# Mutating a minibinder against a DUF6285 protein

The starting design is a 77-residue minibinder whose three helices rest against a largely helical target, a DUF6285 domain-containing protein from Gammaproteobacteria.

Target sequence: MSQNSEQTTASDVTSSELLEAVKGFLMDSALPALSGRDQFNARVAANVLGIIDREQQVGPELAALDAAAAQQWLPGDSGSGTALQQLSRALAAREIDADTDFFEYLKQRQLLVAAINNPRYASRKVAEERWRSES

Starting binder: SEGESAFEAAERAAREMIERTEEVLEKVKEAEEPDPELEAKLLRLILAAPPYPNFGGEEVGNLDAIAIDYLSEREAQ

Co-folded model of the target and the binder:
């Protein structure tokens, strides 16, 4: 219950609360008053704010998953960049043995990515239920 | 350029990523024998998708669906 105890002082709102407020303004106030290209851009902006918010919440888990995969499938020094970049280069060089365990990593990774990018798509929710029940 | 916002430019880049991924996926599906090099290319595209975050267009959202569908079909062996 770490977040519950940390609300004893409300001098600043969280960044998630700020993002939700701006997204709410765009969706509820700005979009109905706009048309054409401006309405399209406002909808994209609202979606981007949602992506940023979810990335802040899910991103650490995604980074930890990629770091663990790099430990499992890459040599101890695989060059520069993030774990994801190292894994991508190793795939392109065909240096990863993409066995069943690697595909399980990709499936779990894709669930996190979809939770950030497109939580509203029904096919993502169906895949999430099926793949998570395998644990 | 003068009429294109940063959001529109990002959406165009995402569309190019989707198109590239679909092209590789079709080659993987059309191969009569499994081709490990084509599959490795597809997996790299799936893994690297996040450099262009999905900006909310319907077509941009389909990149996640392509990845989910492929991984589901591949696991079914």
């Amino acid at each position: 219950m770490s977040q519950n105890s940390e609300q004893t002082t409300a001098s600043d709102v969280t960044s998630s609360e700020l993002l939700e407020a701006v997204k709410g303004f765009l969706m509820d106030s700005a979009l109905p008053a706009l048309s054409g290209r401006d309405q399209f851009n406002a909808r994209v902006a609202a979606n981007v704010l949602g992506i940023i918010d979810r990335e802040q919440q899910v991103g650490p888990e995604l980074a930890a998953l990629d770091a663990a995969a790099a430990q499992q499938w890459l040599p101890g020094d695989s060059g520069s960049g993030t774990a994801l970049q190292q894994l991508s280069r190793a795939l392109a060089a065909r240096e990863i043995d993409a066995d069943t365990d690697f595909f399980e990593y990709l499936k779990q990774r894709q669930l996190l990515v979809a939770a950030i990018n497109n939580p509203r798509y029904a096919s993502r929710k169906v895949a999430e239920e099926r793949w998570r029940s395998e644990s | 350029s003068e009429g294109e916002s940063a959001f529109e430019a990002a959406e165009r880049a995402a569309r190019e990523m989707i198109e590239r991924t679909e092209e590789v996926l079709e080659k993987v599906k059309e191969a009569e024998e499994p081709d490990p090099e084509l599959e490795a290319k597809l997996l790299r595209l799936i893994l690297a998708a996040p450099p262009y975050p999905n900006f909310g267009g319907e077509e941009v959202g389909n990149l996640d669906a392509i990845a989910i569908d492929y991984l589901s079909e591949r696991e079914a062996q």

On the binder's first helix, F7 lies against target V44 and A45, and E8 forms a salt bridge with target R37. On the second, L43 and L47 cover a mostly hydrophobic patch that includes target L84, L87, L91 and L106. On the third, D64 hydrogen-bonds to target Q110, I68 meets target R124 and W131, and L71 nestles among target F103, L106, K107, Q110 and W131.

Every structure and outcome here is computed, and none has been confirmed by experiment. Each round makes mutations in the incumbent, the best binder so far.

## Round 1

Hypothetically, would P51→R + N62→D make this binder worse or better at binding the target? Better, by prediction. The loop proline has no lasting partner, whereas the long, positive arginine forms a salt bridge with target E55 and touches target I116. Binder position 62 stays unengaged, so the arginine is the likelier cause, though it is not tested alone. Both mutations carry forward.

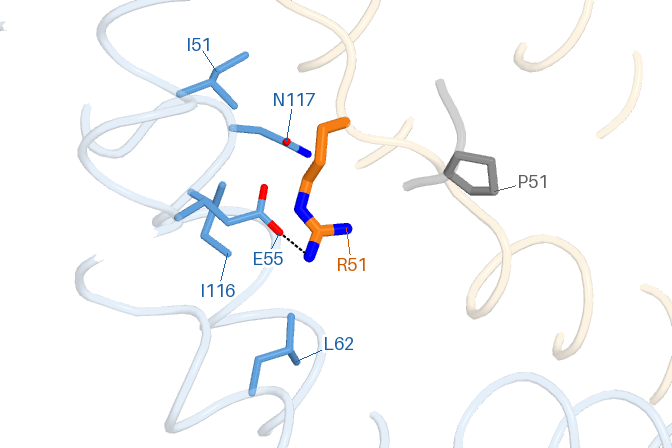
P51→R near target I51, E55, L62, I116 and N117, with the old binder laid onto the new pose, the old side chain gray, the new one orange and target residues blue. Throughout, dashed lines are the polar contacts of just the one model drawn; some don't hold up in repeat predictions, and the text doesn't count them.

## Round 2

Would the Y52→H + P53→V variant be a stronger or a weaker candidate? Weaker, the prediction suggests. Histidine only grazes target I51 and N117, as tyrosine does, while valine reaches target V44 from a position with no steady partner in the incumbent. These contacts do not explain the decline, though losing the rigid proline may loosen the loop. The incumbent stays.

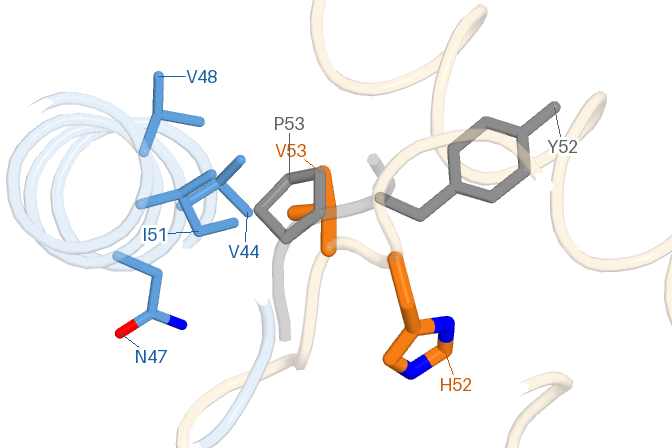
Y52→H + P53→V beside target V44, N47, V48 and I51.

## Round 3

Following F7→L + G61→F, how does the binder compare with the incumbent? It is predicted to bind worse. The smaller leucine keeps target V44 but loses A45. Binder G61 has a backbone hydrogen bond to target Y121, which the new phenylalanine merely brushes. Either loss could matter, and neither mutation is kept.

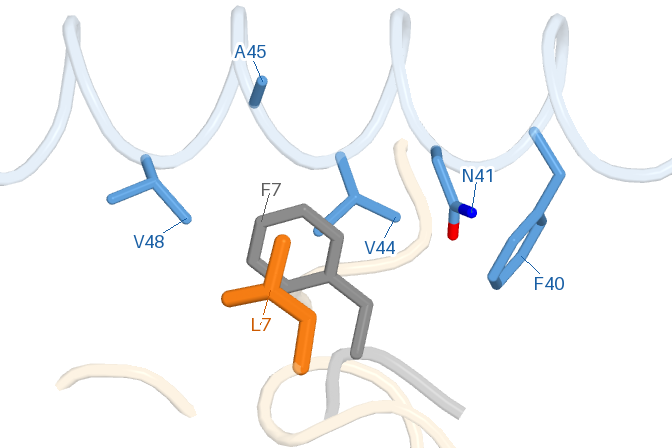
F7→L beside target F40, N41, V44, A45 and V48.

## Round 4

Which way does affinity move with I68→Q + L71→M? Sharply downward, as computed. Binder I68 rests on target Q110 and W131, but glutamine finds no lasting partner. The binder adopts a different pose, with methionine against target I51, I52 and E55 instead of the leucine's site among target F103, L106, K107 and W131. The original hydrophobic pair probably helps locate the third helix, and it is retained.

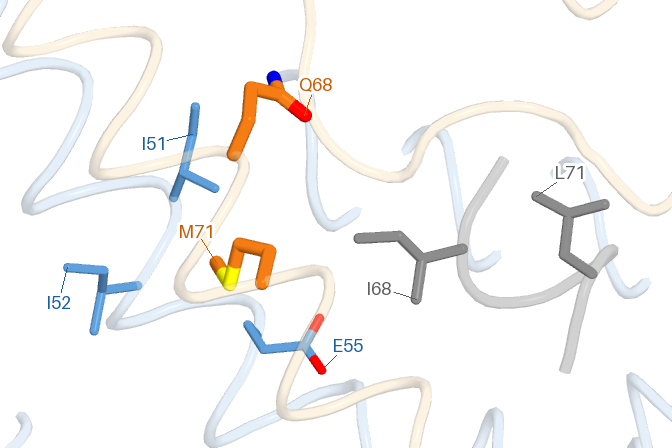
I68→Q + L71→M with target I51, I52 and E55, the old binder laid onto the new pose.

## Round 5

Does D62→Y + L71→W damage binding? It does; predicted binding suffers badly. Binder D62 has no steady contact to lose, while L71 sits among target F103, L106, K107 and W131. Tryptophan may be too bulky there, but the variant cannot be placed reliably, so its contacts are unknown. The incumbent stands.

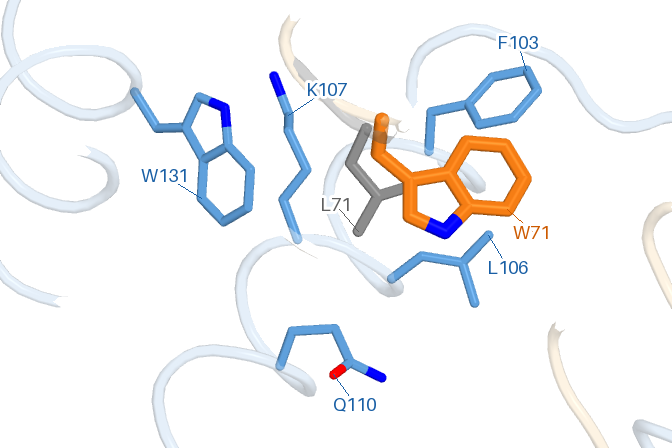
L71→W with target F103, L106, K107, Q110 and W131.

## Round 6

Would G61→F + D64→L make the binder worse or better? Far better, by prediction. The pose shifts, and in place of glycine's backbone bond to target Y121, the phenylalanine settles among target Q110, L111, A114, S123, R124 and A127. Leucine gives up the aspartate's hydrogen bonds to target Q110 and N117 and simply leans on Q110.

The same phenylalanine finds little to touch in round 3, where binder D64 remains and F7 is mutated. Releasing the aspartate's polar bonds may let the helix move enough to seat the ring. This variant becomes the incumbent.

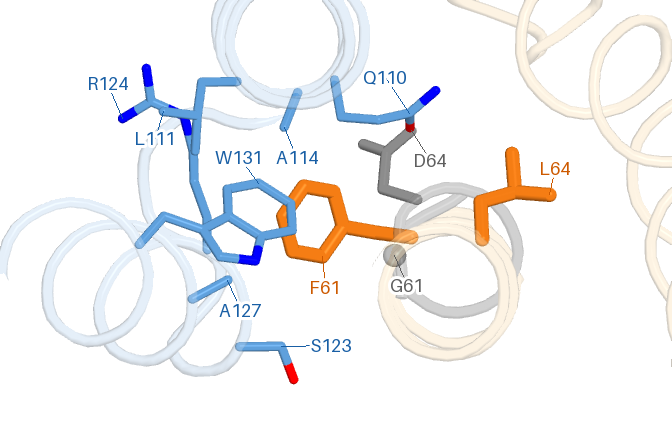
G61→F + D64→L with target Q110, L111, A114, S123, R124, A127 and W131, the old binder laid onto the new pose.

## Round 7

Is the P36→Y + F61→L variant a stronger or a weaker candidate? Much weaker, as modelled. Tyrosine rests on target R94, which proline only skims. Leucine keeps target A114, meets N117 and Y121, and bonds through its backbone to Q110, but loses target L111, S123, R124 and A127. Vacating the ring's site is the likelier cost. Both mutations are dropped.

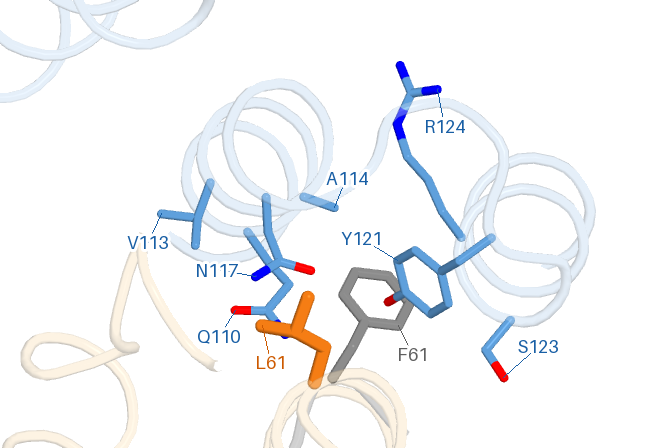
F61→L among target Q110, A114, N117, Y121, S123 and R124.

## Round 8

After R51→N + N54→S, how does binding compare with the incumbent's? It is expected to be worse. Binder R51 pairs with target E55, lies along V113 and I116, and bonds through its backbone to N117; the short, neutral asparagine keeps none of this. Serine loses binder N54's hydrogen bond to target N47 and only grazes target Y121. Binder Y52 and P53 also lose contacts, suggesting that the wider loop loosens. The incumbent stays.

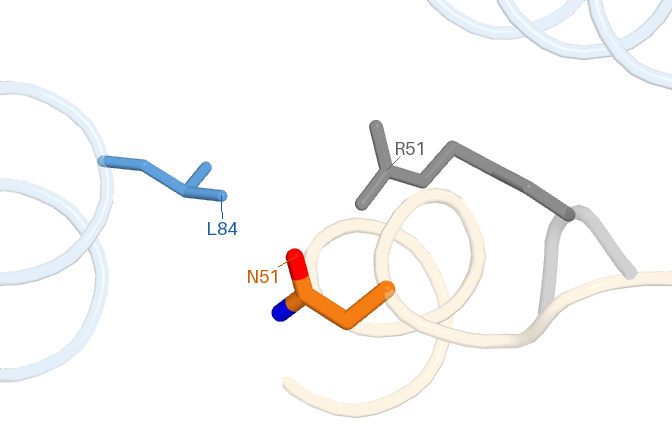
R51→N with target L84, the old binder laid onto the new pose.

## Round 9

In which direction does R44→K + F61→A move affinity? Steeply downward, by prediction. Lysine keeps the positive charge and touches target A92, but loses arginine's hydrogen bonds to target S88 and its contact with L91. Alanine offers only a backbone bond to target Q110 in place of the ring's broad packing. Both losses plausibly contribute, and the variant is discarded.

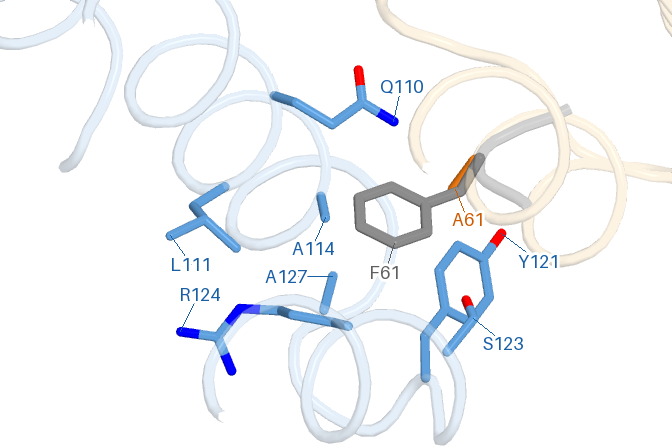
F61→A among target Q110, L111, A114, S123, R124 and A127.

## Round 10

Does P36→Y + I68→Y harm binding? It does; modelled binding suffers. Binder Y36 improves on proline's glancing contact with target R94 and bonds to the backbone of target L91. Binder Y68 keeps target L106 and K107, trading Q110 for F103 and W131. These local gains do not explain the result, though the cost may lie elsewhere, as binder L47, N54 and L64 each lose a contact. The incumbent holds.

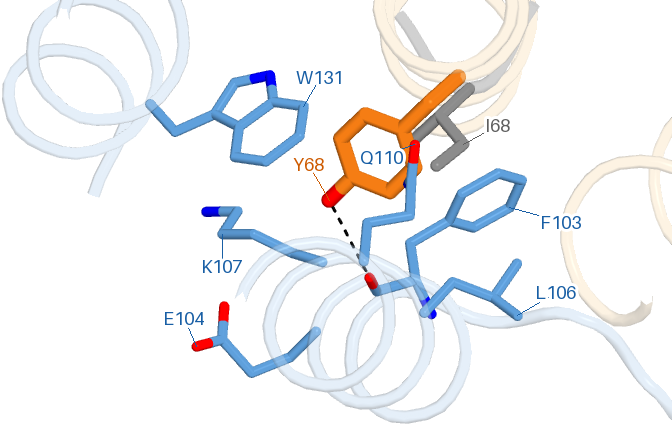
I68→Y beside target F103, L106, K107, Q110 and W131.

## Round 11

Hypothetically, would K29→E + A65→V make binding worse or better? Neither, as far as the prediction goes. Binder position 29 has no steady partner with either charge. Valine keeps alanine's contact with target W131 and adds A127, while binder E58 loses a bond to the backbone of target A122. There seems to be room for valine without clear benefit, so the incumbent stays.

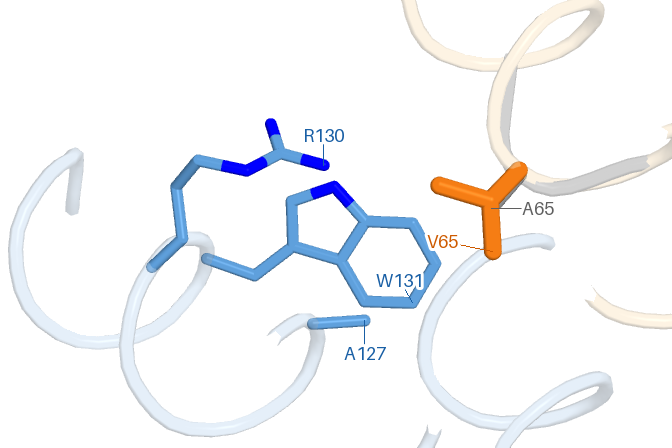
A65→V beside target A127, R130 and W131.

## Round 12

Would N54→Q + S72→W give a stronger or a weaker candidate? Neither; it is computed to be about equivalent. Glutamine exchanges a hydrogen bond to target N47 for packing against target V44, N47 and V48. Tryptophan keeps serine's neighbour, target F103, and extends to K107 and E134. Touching more surface brings no evident advantage here, and neither mutation is kept.

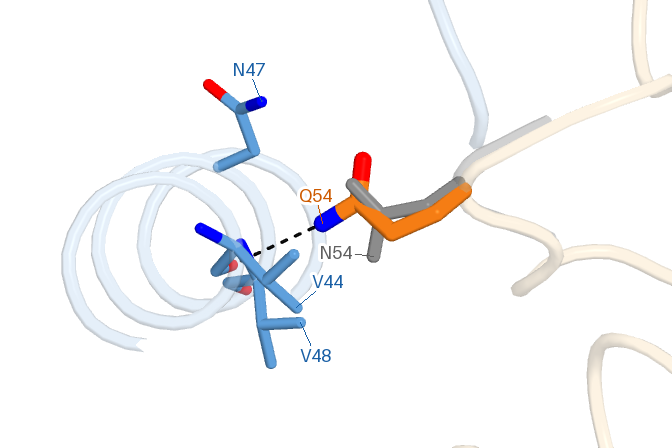
N54→Q beside target V44, N47 and V48.

## Round 13

Following R51→S + L64→K, how does the binder compare with the incumbent? Its predicted binding is worse. Lysine still lies against target Q110, as leucine does, but serine loses all the arginine's contacts, including the salt bridge to target E55. Together with round 8, this suggests that binder position 51 benefits from reach and positive charge, although the lysine may share the blame. The incumbent stands.

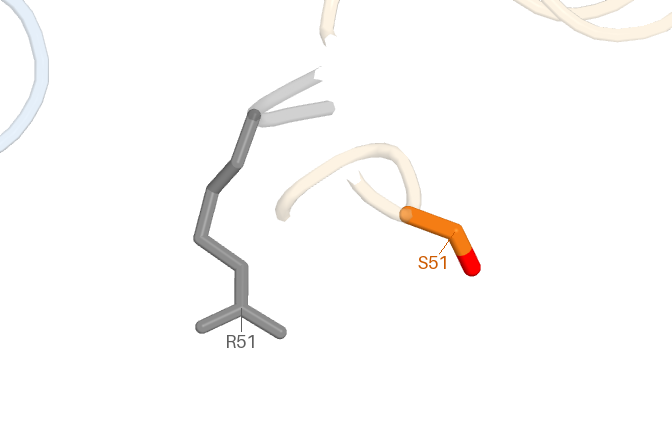
R51→S, with the old binder laid onto the new pose and no target residue near enough to draw.

## Round 14

Where does affinity go with R44→Q + F61→W? Downward, as modelled. Glutamine retains a hydrogen bond to target S88 and contact with A92, but loses L91 and the bond to the S88 backbone. Tryptophan covers much of phenylalanine's site, losing target L111 and adding Y121. Binder F7, I46 and L47 shed contacts too, so the larger ring may nudge the binder out of register. Neither mutation carries forward.

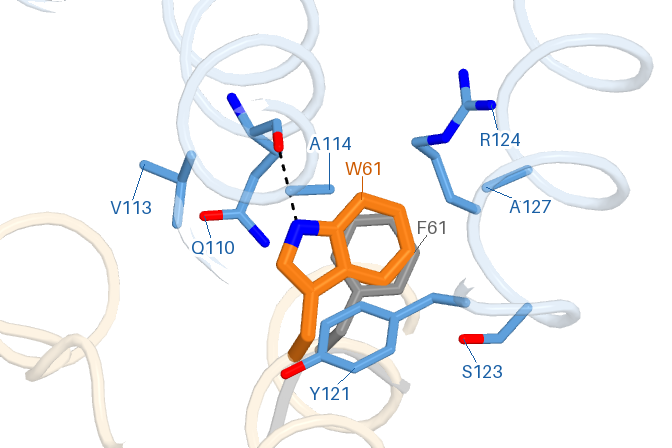
F61→W among target Q110, A114, Y121, S123, R124 and A127.

## Round 15

Does E58→M + F61→Y damage binding? It does; computed binding declines. Binder E58 hydrogen-bonds with target Y121, A122 and S123, whereas nonpolar methionine merely rests on Y121. Tyrosine leaves phenylalanine's site for target V113, N117 and Y121, with a backbone bond to Q110, perhaps because its hydroxyl fits that site poorly. Either mutation could be responsible, and both are dropped.

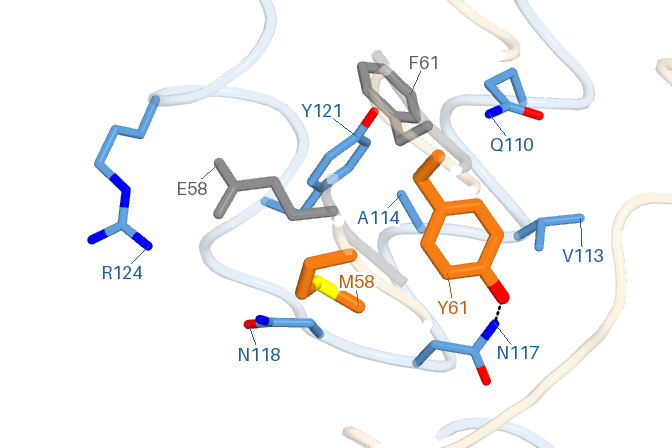
E58→M + F61→Y near target Q110, V113, A114, N117, Y121 and R124.

## Round 16

Would E58→T + E75→F leave the binder worse or better? Worse, by prediction. Phenylalanine keeps binder E75's contact with target F103 and adds A98 and D99. Threonine, like methionine before it, touches target Y121 without making glutamate's hydrogen bonds. That shared loss suggests the polar network matters, though neither round isolates it. The incumbent holds.

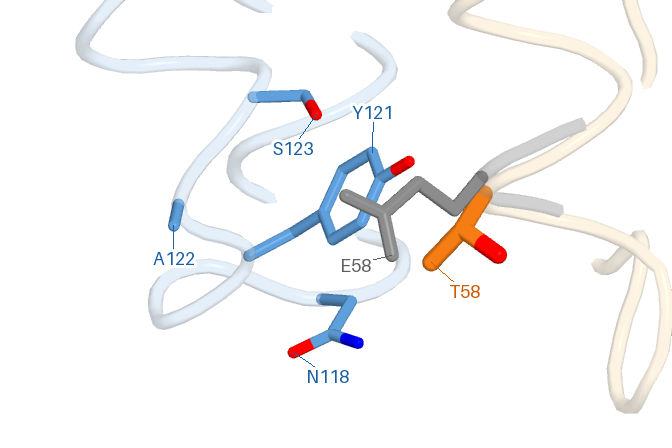
E58→T beside target N118, Y121, A122 and S123.

## Round 17

Is the L43→I + Y52→D variant a stronger or a weaker candidate? Weaker, the prediction suggests. Isoleucine keeps target L91 and F103 and adds F102 and L106, but binder I46 and L47 lose hydrophobic contacts. In the incumbent, Y52 lies against target I51 and hydrogen-bonds to target E55; aspartate only skims target N117. Its negative charge may also be unwelcome near that glutamate. The variant is set aside.

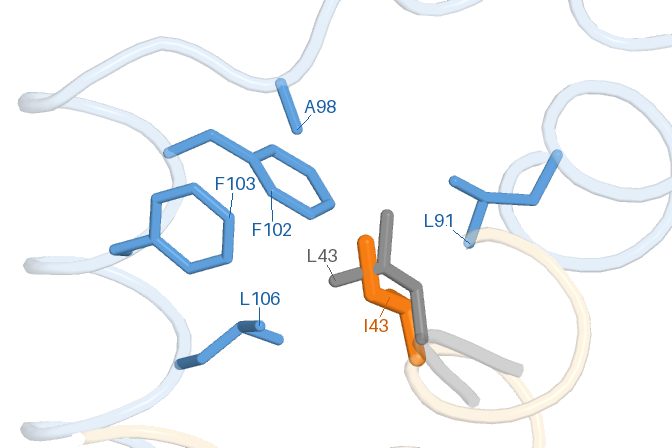
L43→I among target L91, A98, F102, F103 and L106.

## Round 18

After L47→I + L64→M, how does the binder compare with the incumbent? It is predicted to bind comparably. Isoleucine keeps target L84, L87 and L91 and the backbone bond to R109, trading contact with Y105 and L106 for packing against S88 and R109. Methionine leans on target Q110 as leucine does. These conservative hydrophobic swaps appear tolerated, and the incumbent stays.

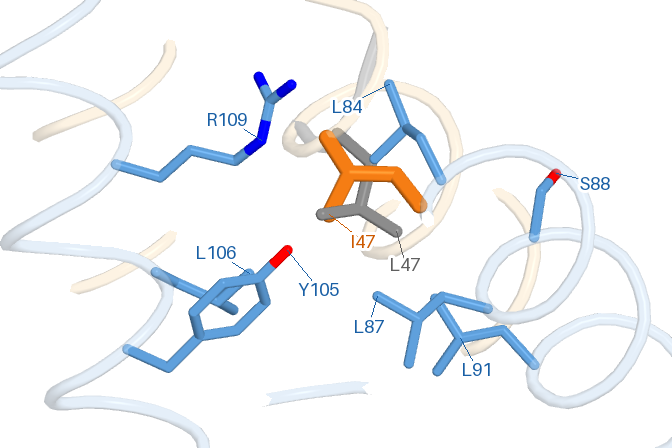
L47→I among target L84, L87, S88, L91, Y105, L106 and R109.

## What this target wants

The best design overall comes from round 6. It carries P51→R + G61→F + N62→D + D64→L and is predicted to bind far better than the start, with a confidently modelled interface.

Final binder: SEGESAFEAAERAAREMIERTEEVLEKVKEAEEPDPELEAKLLRLILAAPRYPNFGGEEVFDLLAIAIDYLSEREAQ

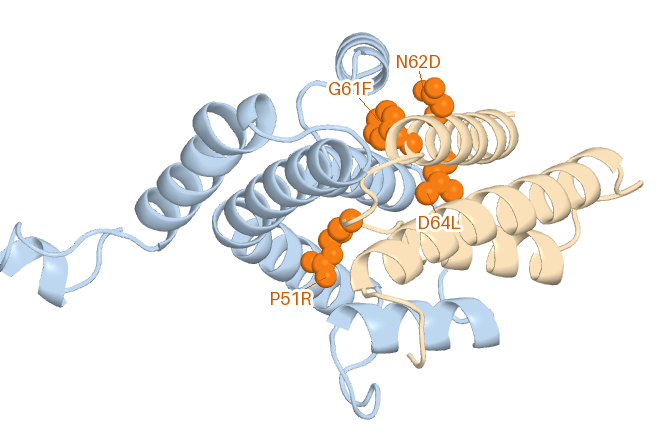
The final complex, with the target pale blue, the binder pale orange and side chains that differ from the start as orange spheres.

Because the mutations come in pairs, preferences at single positions are inferences. The predictions favor phenylalanine at binder position 61, seated among target Q110, L111, A114, S123, R124 and A127, together with leucine or methionine at binder position 64. In the binder's loop, they favor a long, positive R51 and an aromatic Y52 facing target E55. They also favor binder E58 for its hydrogen bonds around target S123.

The favored designs keep hydrophobic side chains at binder positions 43, 46 and 47 against the target's leucine-rich patch, with binder R44 bonding to target S88. Binder F7 covers target V44 and V48, while the aliphatic binder residues I68 and L71 lie along the target helix bearing F103 and K107. Binder positions 29, 54, 65 and 72 appear to allow some variation.

Within the binder, the predictions argue against shrinking F61 or replacing it with tyrosine or tryptophan, shortening R51, making position 52 acidic, removing E58's carboxylate, and putting polar or bulky residues at 68 or a bulky one at 71. Extra contacts are a poor guide by themselves, since several variants gain them and fare no better.